Target, a DUF4258 domain-containing protein from Planctomycetales: MQVIWNYEPGENVAHIEEHGLTVEDVEFVLENYESEGISHSSHRPCVFGYTPDQVYIIVVYDPIDENTVYPITAYEVAEP

Starting design, an 86-residue minibinder: NPLSEDEREERRQRAVIQFIRQQVEELVERAARGELSSESIIRFVAFVLRIILRFRERNPDKEYVREFIRRALGLLIDLLRRLAAQ

Predicted starting complex, target first:
């Protein structure tokens, strides 16, 4: 899976960093998620999983193609 | 002042162009080391063409999509020219 990051201020890297996450955290969860869903607020696909530091997060993304994603945001959520 | 959906999409497409550019540089470097397969080149070209088609289908009459297509095709031509020059 390829993950596309935009490092410019105000773009997707900045958004996940504002939530205390790193690019590595999001990439790990995208490869090792516990469950999938659809965000009802944005109607985008999302995944749920643990970071390497055992933080349970949601990752909301746009599919670019079958093996490439553009993460929109990610943040900690309550465990199921 | 939240961005419009067109502004968000345009920013995503610019990020995709930067990603494609980075991949071109990596492929050229691998080729210079004798570490690039024909399959890797074919997969990359197919990836770029697929993205062009998807962005055009999603937002067919937008100036930023025409700009994306022009830049993405330009990067493919640059890659192929640089690989042929080896």
């Amino acid at each position: 899976m390829q993950v596309i990051w935009n490092y410019e201020p105000g773009e997707n890297v900045a958004h996940i960093e504002e939530h205390g996450l790193t690019v590595e955290d999001v990439e790990f969860v995208l490869e090792n998620y516990e469950s999938e869903g659809i965000s009802h607020s944005s109607h985008r696909p999302c995944v749920f999983g643990y970071t390497p530091d055992q933080v349970y997060i949601i990752v909301v993304y746009d599919p670019i193609d079958e093996n490439t994603v553009y993460p929109i945001t990610a943040y900690e959520v309550a465990e199921p | 002042n939240p961005l419009s959906e067109d502004e968000r999409e345009e920013r995503r497409q610019r990020a995709v162009i930067q990603f494609i550019r980075q991949q071109v540089e990596e492929l050229v470097e691998r080729a210079a080391r004798g570490e690039l397969s024909s399959e890797s080149i074919i997969r990359f070209v197919a990836f770029v063409l697929r993205i062009i088609l998807r962005f055009r289908e999603r937002n067919p009459d937008k100036e930023y999509v025409r700009e994306f297509i022009r830049r993405a095709l330009g990067l493919l031509i640059d890659l192929l020219r640089r690989l042929a020059a080896q």

The site lies mostly on the target's strands, where hydrophobic I4, I64, Y70 and I72 sit among polar Q2 and T68 and charged R44, D62 and D65. Loop residues N6, E8, G10 and E11 border it.

Every structure and binding effect here is computed, not measured. Each mutant is built on the working design, the best so far, and compared with it. We begin with a design that has no reliable bound pose.

## Mutant 1

Should A15G/F47G/I51P/R54M be adopted, the binder is predicted to hold the target more weakly. Neither version docks convincingly, so contacts offer no explanation. All four substitutions fall in helices, which glycine and proline tend to destabilize.

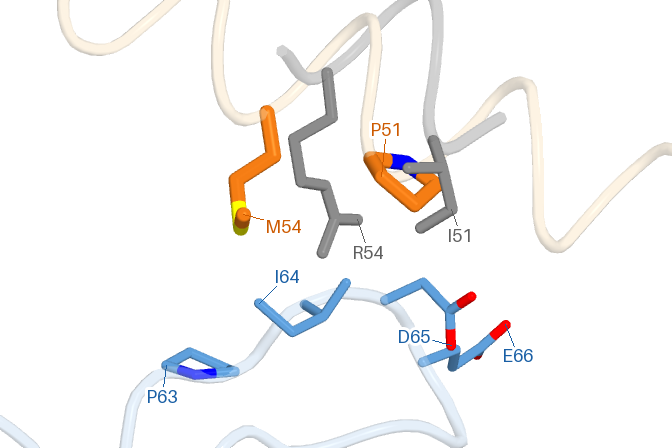
R54M and I51P with target P63, I64, D65 and E66; old side chains are gray, new ones orange and target residues blue. Only one of the repeated predictions is pictured each time, with dashes for its possible hydrogen bonds; the text counts only contacts that most of the models share.

## Mutant 2

For E5I/F19S/R50I/R54V, the computed binding verdict is unfavorable. Three charges in the binder's first two helices become hydrophobic groups, and an aromatic ring becomes a small hydroxyl. With the pose still unsettled, the cause is unclear.

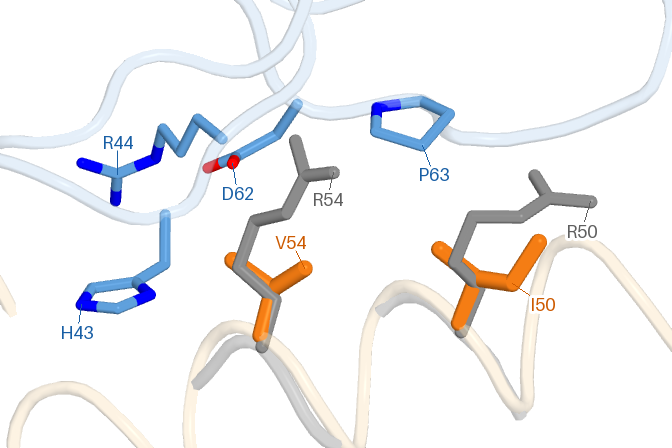
R54V and R50I with target H43, R44, D62 and P63, the old binder laid onto the new pose.

## Mutant 3

The predicted binding call for R12I/R56N is a gain. A credible complex appears, with I12 on the binder's first helix resting against target D62, I64 and Y70. Isoleucine plausibly suits this partly hydrophobic patch better than arginine does. N56, on the second helix, makes no lasting target contact but could help indirectly. Both substitutions enter the working design.

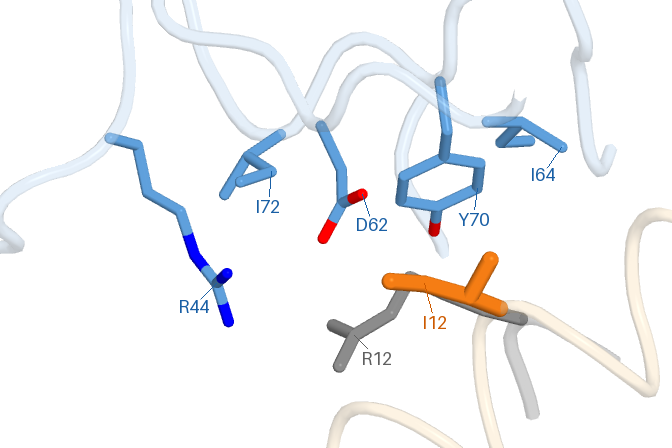
R12I with target R44, D62, I64, Y70 and I72.

## Mutant 4

Following R11Y, modelled binding is reduced. In the working design, R11 on the first helix forms a salt bridge with target E11 and a hydrogen bond to the backbone of target G10. Tyrosine has no positive charge to offer this acidic loop, which may be why the pose becomes uncertain.

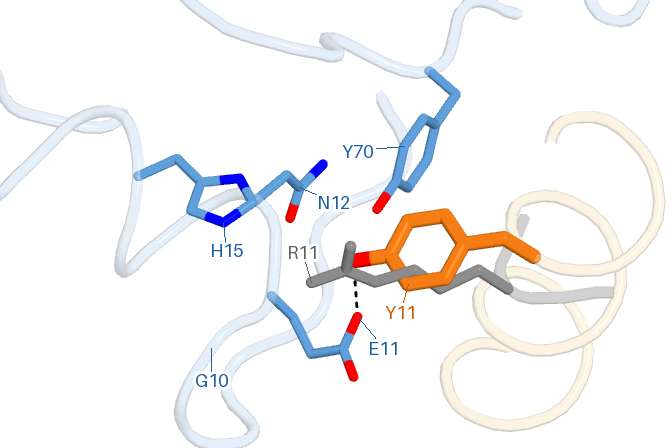
R11Y with target G10, E11, N12, H15 and Y70.

## Mutant 5

N1P/E9Q/V16T/E25N comes out ahead of the working design in predicted binding. Binder E9 sits close to the like charge of target D62, whereas neutral Q9 just brushes D62 and R44. Next along that face of the helix, V16 packs against target I4, while T16 only grazes I4 and I64. Binder positions 1 and 25 have no steady hold on the target either way.

Relief of repulsion is a reasonable guess, though E9Q is not tested alone. All four substitutions are kept.

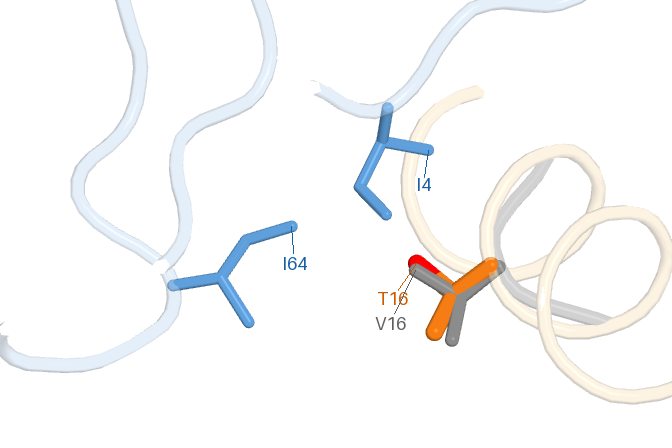
V16T with target I4 and I64.

## Mutant 6

With R50E/R54E, the target is expected to be held far more weakly. On the binder's second helix, R50 pairs with target D65 and R54 hydrogen-bonds to the backbone of target I64. Glutamates would bring negative charge to an already acidic edge, and the mutant has no dependable pose.

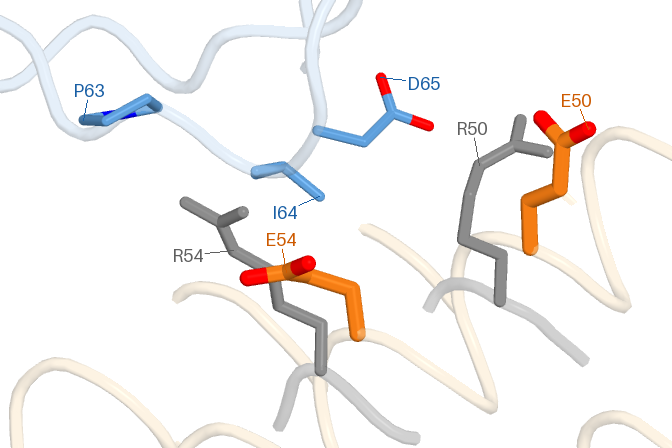
R54E and R50E with target P63, I64 and D65.

## Mutant 7

Looking at I12F/F47D, the computed verdict is strongly unfavorable. Binder I12 fits against target D62, I64 and Y70, and binder F47 lies on target T68. A ring may be too bulky at 12, and aspartate at 47 trades packing surface for a charge near target D65. Either could explain why the complex is no longer well defined.

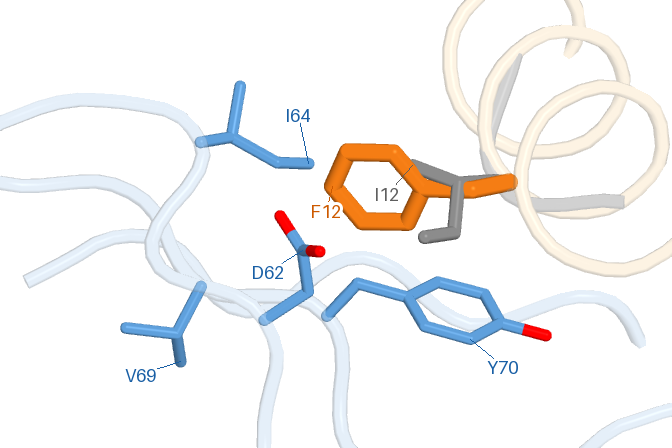
I12F with target D62, I64, V69 and Y70, the mutant laid onto the earlier pose.

## Mutant 8

The predicted call for A15V/F19Q/F47L/R54I is a large loss, and no trustworthy pose remains. In the working design, A15 tucks against target N6 and Y70, and F19 covers target Q2 and I4. Valine may crowd the first spot, while glutamine makes a polar cover for the second. The binder also gives up the F47 ring on target T68 and the R54 hydrogen bond, so blame cannot be assigned.

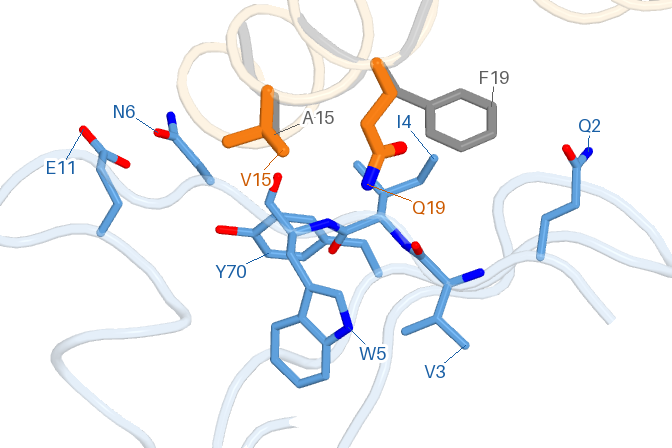
F19Q and A15V with target Q2, I4, N6 and Y70, the mutant laid onto the earlier pose.

## Mutant 9

After E5D/F19N/R50F/R54E, modelled binding drops sharply and the docking is unreliable. Binder E5 normally forms a salt bridge with target R44, and aspartate keeps the charge but shortens the reach. The other substitutions remove the ring over target I4 and both arginines facing target I64 and D65. Several losses probably add up.

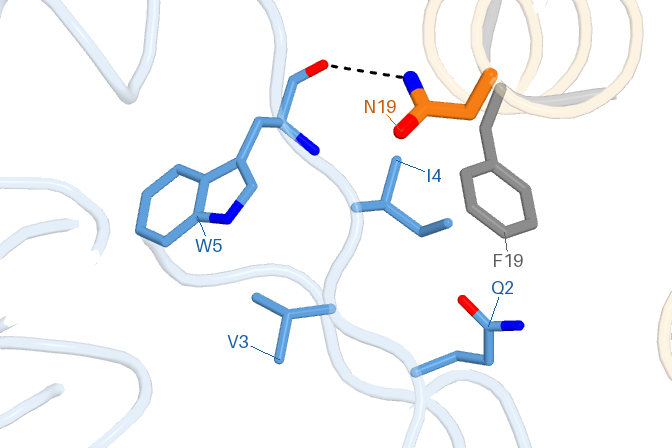
F19N with target Q2, V3, I4 and W5.

## Mutant 10

E5D/Q18M/R54Q falls far behind the working design in predicted binding. Here the pose survives, and binder D5 indeed fails to keep the bridge to target R44. M18 skims target N6 and E8 just as Q18 does. Binder Q54 leans on target D65 but loses the hydrogen bond to the I64 backbone.

Binder R58 takes over that bond and packs on I64, abandoning its salt bridge with target D62. Binder R11 and A15 also lose touch with target G10 and Y70, respectively, so modest substitutions seem to unsettle both helices.

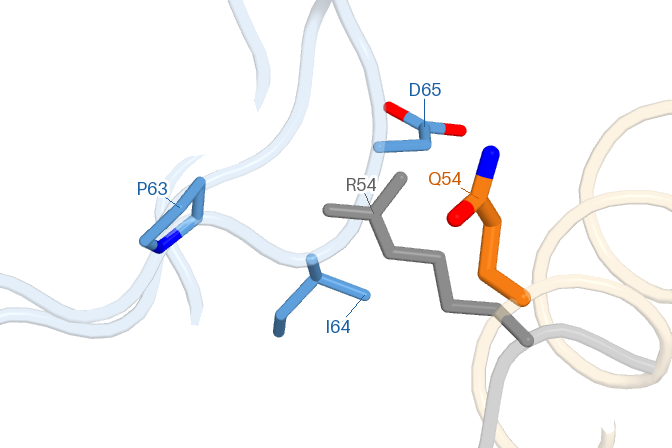
R54Q with target P63, I64 and D65.

## Mutant 11

Should R14I be adopted, the predicted grip on the target weakens. R14 on the first helix forms a salt bridge with target E11, while isoleucine finds no steady partner. Binder R11 also loses its bond to target G10, and a new hydrogen bond from binder Q9 to target D62 apparently cannot compensate. As with R11Y, the loop seems to favor positive charge.

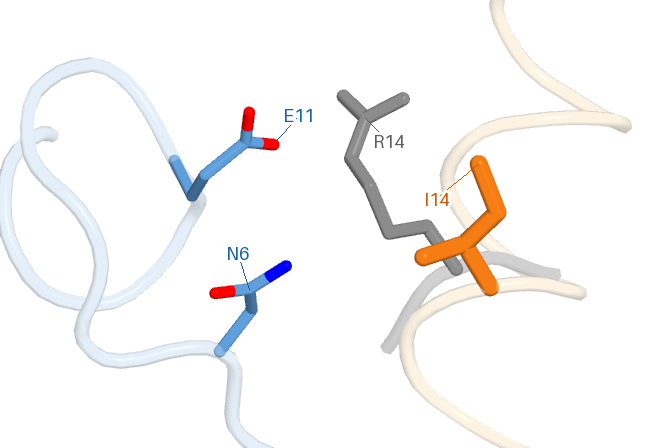
R14I with target N6 and E11.

## Mutant 12

For E5D/F19M/F55L/R58Y, the computed verdict is heavily unfavorable, with no clear pose. In the working design, F55 packs on target I64, and R58 both pairs with target D62 and hydrogen-bonds to the P63 backbone. Tyrosine cannot replace that charge. Methionine and leucine keep binder positions 19 and 55 hydrophobic but lack flat rings, and D5 again shortens the reach to target R44.

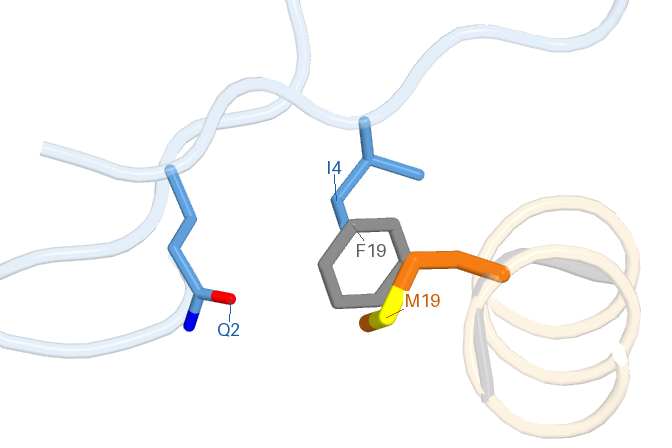
F19M with target Q2 and I4, the mutant laid onto the earlier pose.

## Mutant 13

The call for F19L/R58E is a large loss of predicted binding. Leucine offers target Q2 and I4 less surface than phenylalanine, and glutamate at binder position 58 would repel target D62 where arginine attracts it. The pose becomes doubtful, and the two effects cannot be separated.

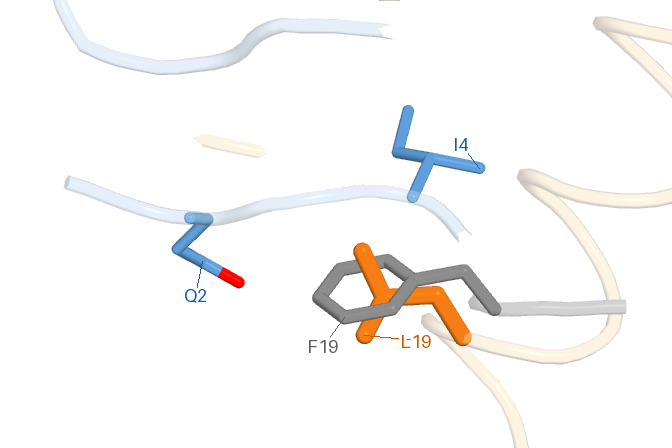
F19L with target Q2 and I4.

## Mutant 14

With Q9K, modelled binding is greatly reduced. Binder Q9 lightly touches target R44 and D62, but the mutant docks differently, with K9 against target Q54. Glutamate at this position sits near one like charge, D62, and lysine would sit near another, R44. A neutral residue may be the best compromise.

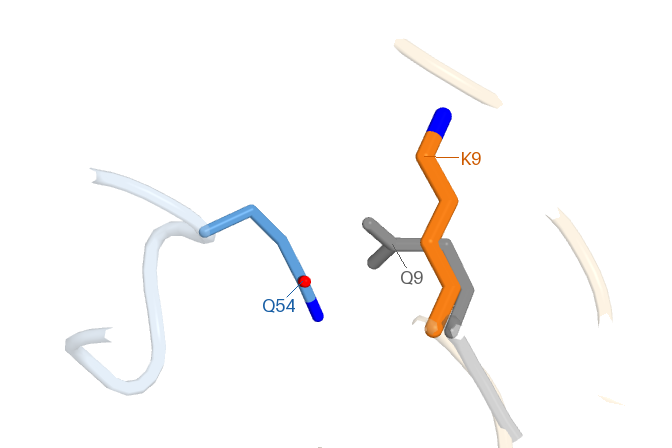
Q9K with target Q54, the old binder laid onto the new pose.

## Mutant 15

Q9K/Q18F/F47T/R58K gives a large predicted loss relative to the working design and no secure pose. Q9K is harmful alone, so the others are hard to judge. F18 puts a ring by target N6 and E8, T47 shrinks the surface available to target T68, and K58 keeps the charge facing target D62 but lacks arginine's broad hydrogen-bonding tip.

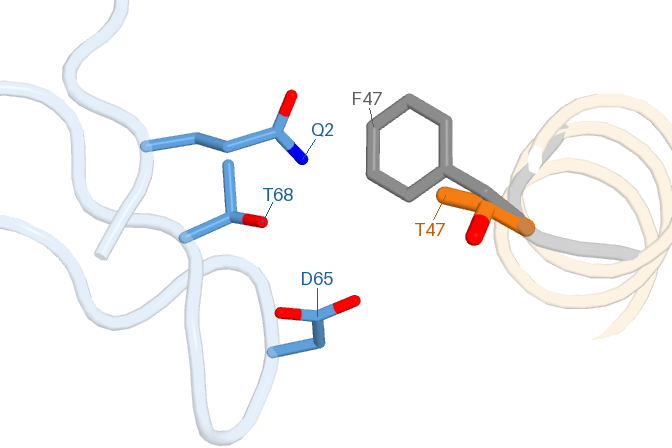
F47T with target Q2, D65 and T68, the mutant laid onto the earlier pose.

## Mutant 16

Under Q9E/I12R/T16V, which restores three starting residues, the target is predicted to be held much more weakly. Binder R12 still packs on target D62 and Y70 and even forms a salt bridge with D62, but it loses I64 and sits near positively charged target R44. E9 has no stable contact, while V16 packs on target I4.

Binder F47 gains contact with target D65, but binder R14 and R58 lose their links to target E11 and P63, respectively. A new salt bridge evidently does not guarantee a better design.

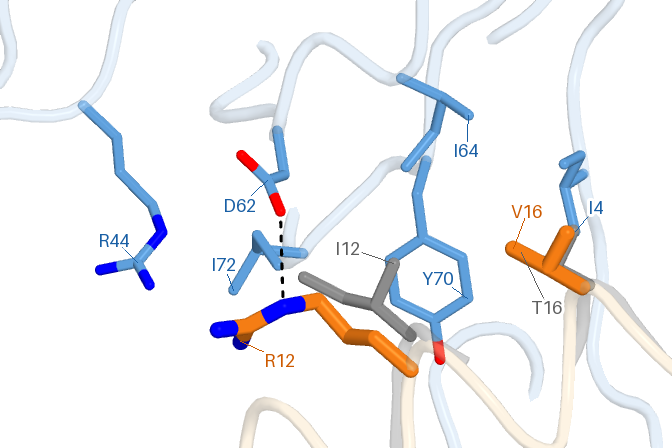
I12R and T16V with target I4, R44, D62, I64, Y70 and I72.

## Mutant 17

For R8Q, the computed binding verdict is favorable. R8 on the first helix packs on target I72 but lies close to target R44. Glutamine keeps the packing without the like charge, which probably explains the gain. Binder T16 also settles onto target I4, while A15 leaves target N6. R8Q joins the working design.

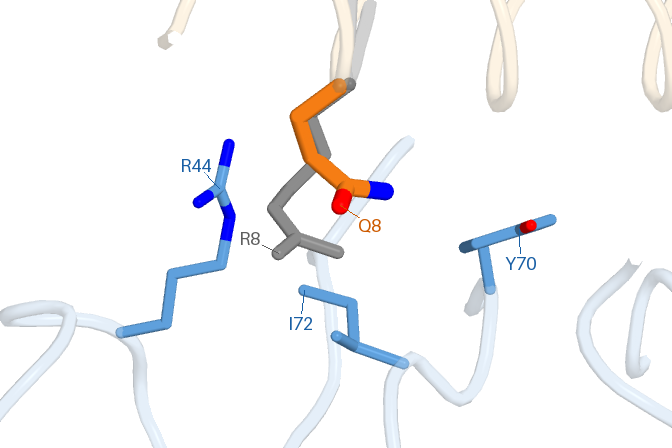
R8Q with target R44, Y70 and I72.

## Mutant 18

The predicted call for Q8L/L36A/I51V is a gain. Binder L8 still packs on target I72, now as a hydrophobic partner, which may help. On the second helix, I51 touches target I64 and D65, and the smaller V51 keeps only I64. Binder position 36, in a loop, has no regular target contact before or after, and binder I12 lets go of target I64. None of the three is isolated, and all are kept.

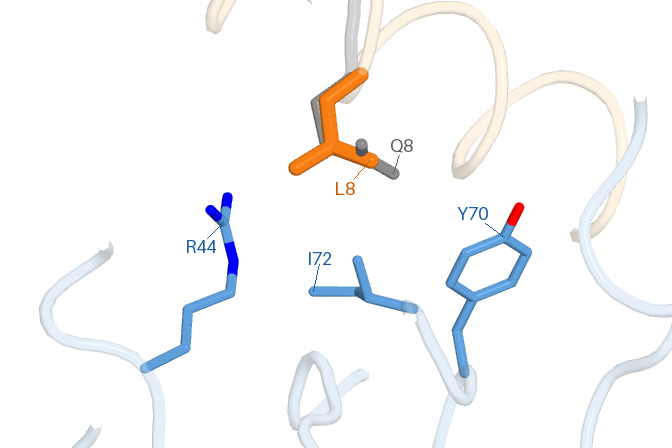
Q8L with target R44, Y70 and I72.

## What this target wants

Mutant 18 is the best design overall: PPLSEDELQERIQRATIQFIRQQVNELVERAARGEASSESIIRFVAFVLRVILRFNERNPDKEYVREFIRRALGLLIDLLRRLAAQ

It carries N1P/R8L/E9Q/R12I/V16T/E25N/L36A/I51V/R56N, docks with confidence, and is predicted to bind far better than the start.

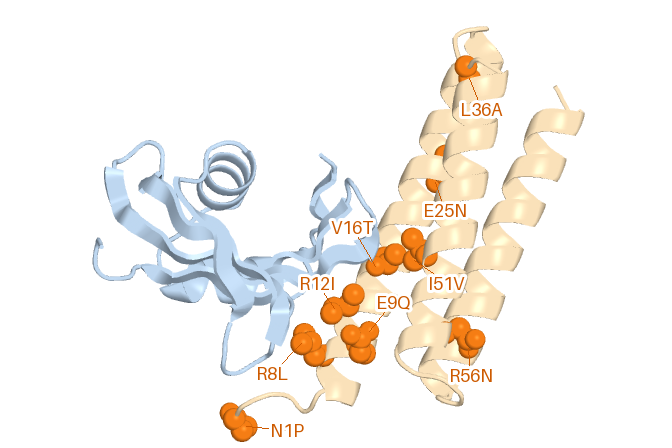
The whole final complex, target in pale blue and binder in pale orange, with side chains changed from the start as orange spheres.

The predictions favor an uncharged, mostly hydrophobic center. On the binder's first helix, L8 meets target I72, I12 and a small A15 meet Y70, T16 meets I4, and aromatic F19 covers Q2 and I4. On the second, F47 lies on target D65 and T68, while V51 and F55 pack on I64.

Around that center, they favor long side chains with matching charges. Binder E5 reaches target R44, and R11 and R14 hold the target's G10–E11 loop. Binder R50 and R58 pair with target D65 and D62, respectively, and R54 and R58 hydrogen-bond to the backbone of target P63.

Single substitutions give the clearest warnings from the models: avoid arginine at binder position 8 and lysine at 9, both near target R44, and keep the arginines at 11 and 14. Combined substitutions also argue, less directly, against shortening E5, replacing the interface phenylalanines, or putting acids on the second helix where it faces target D62 and D65.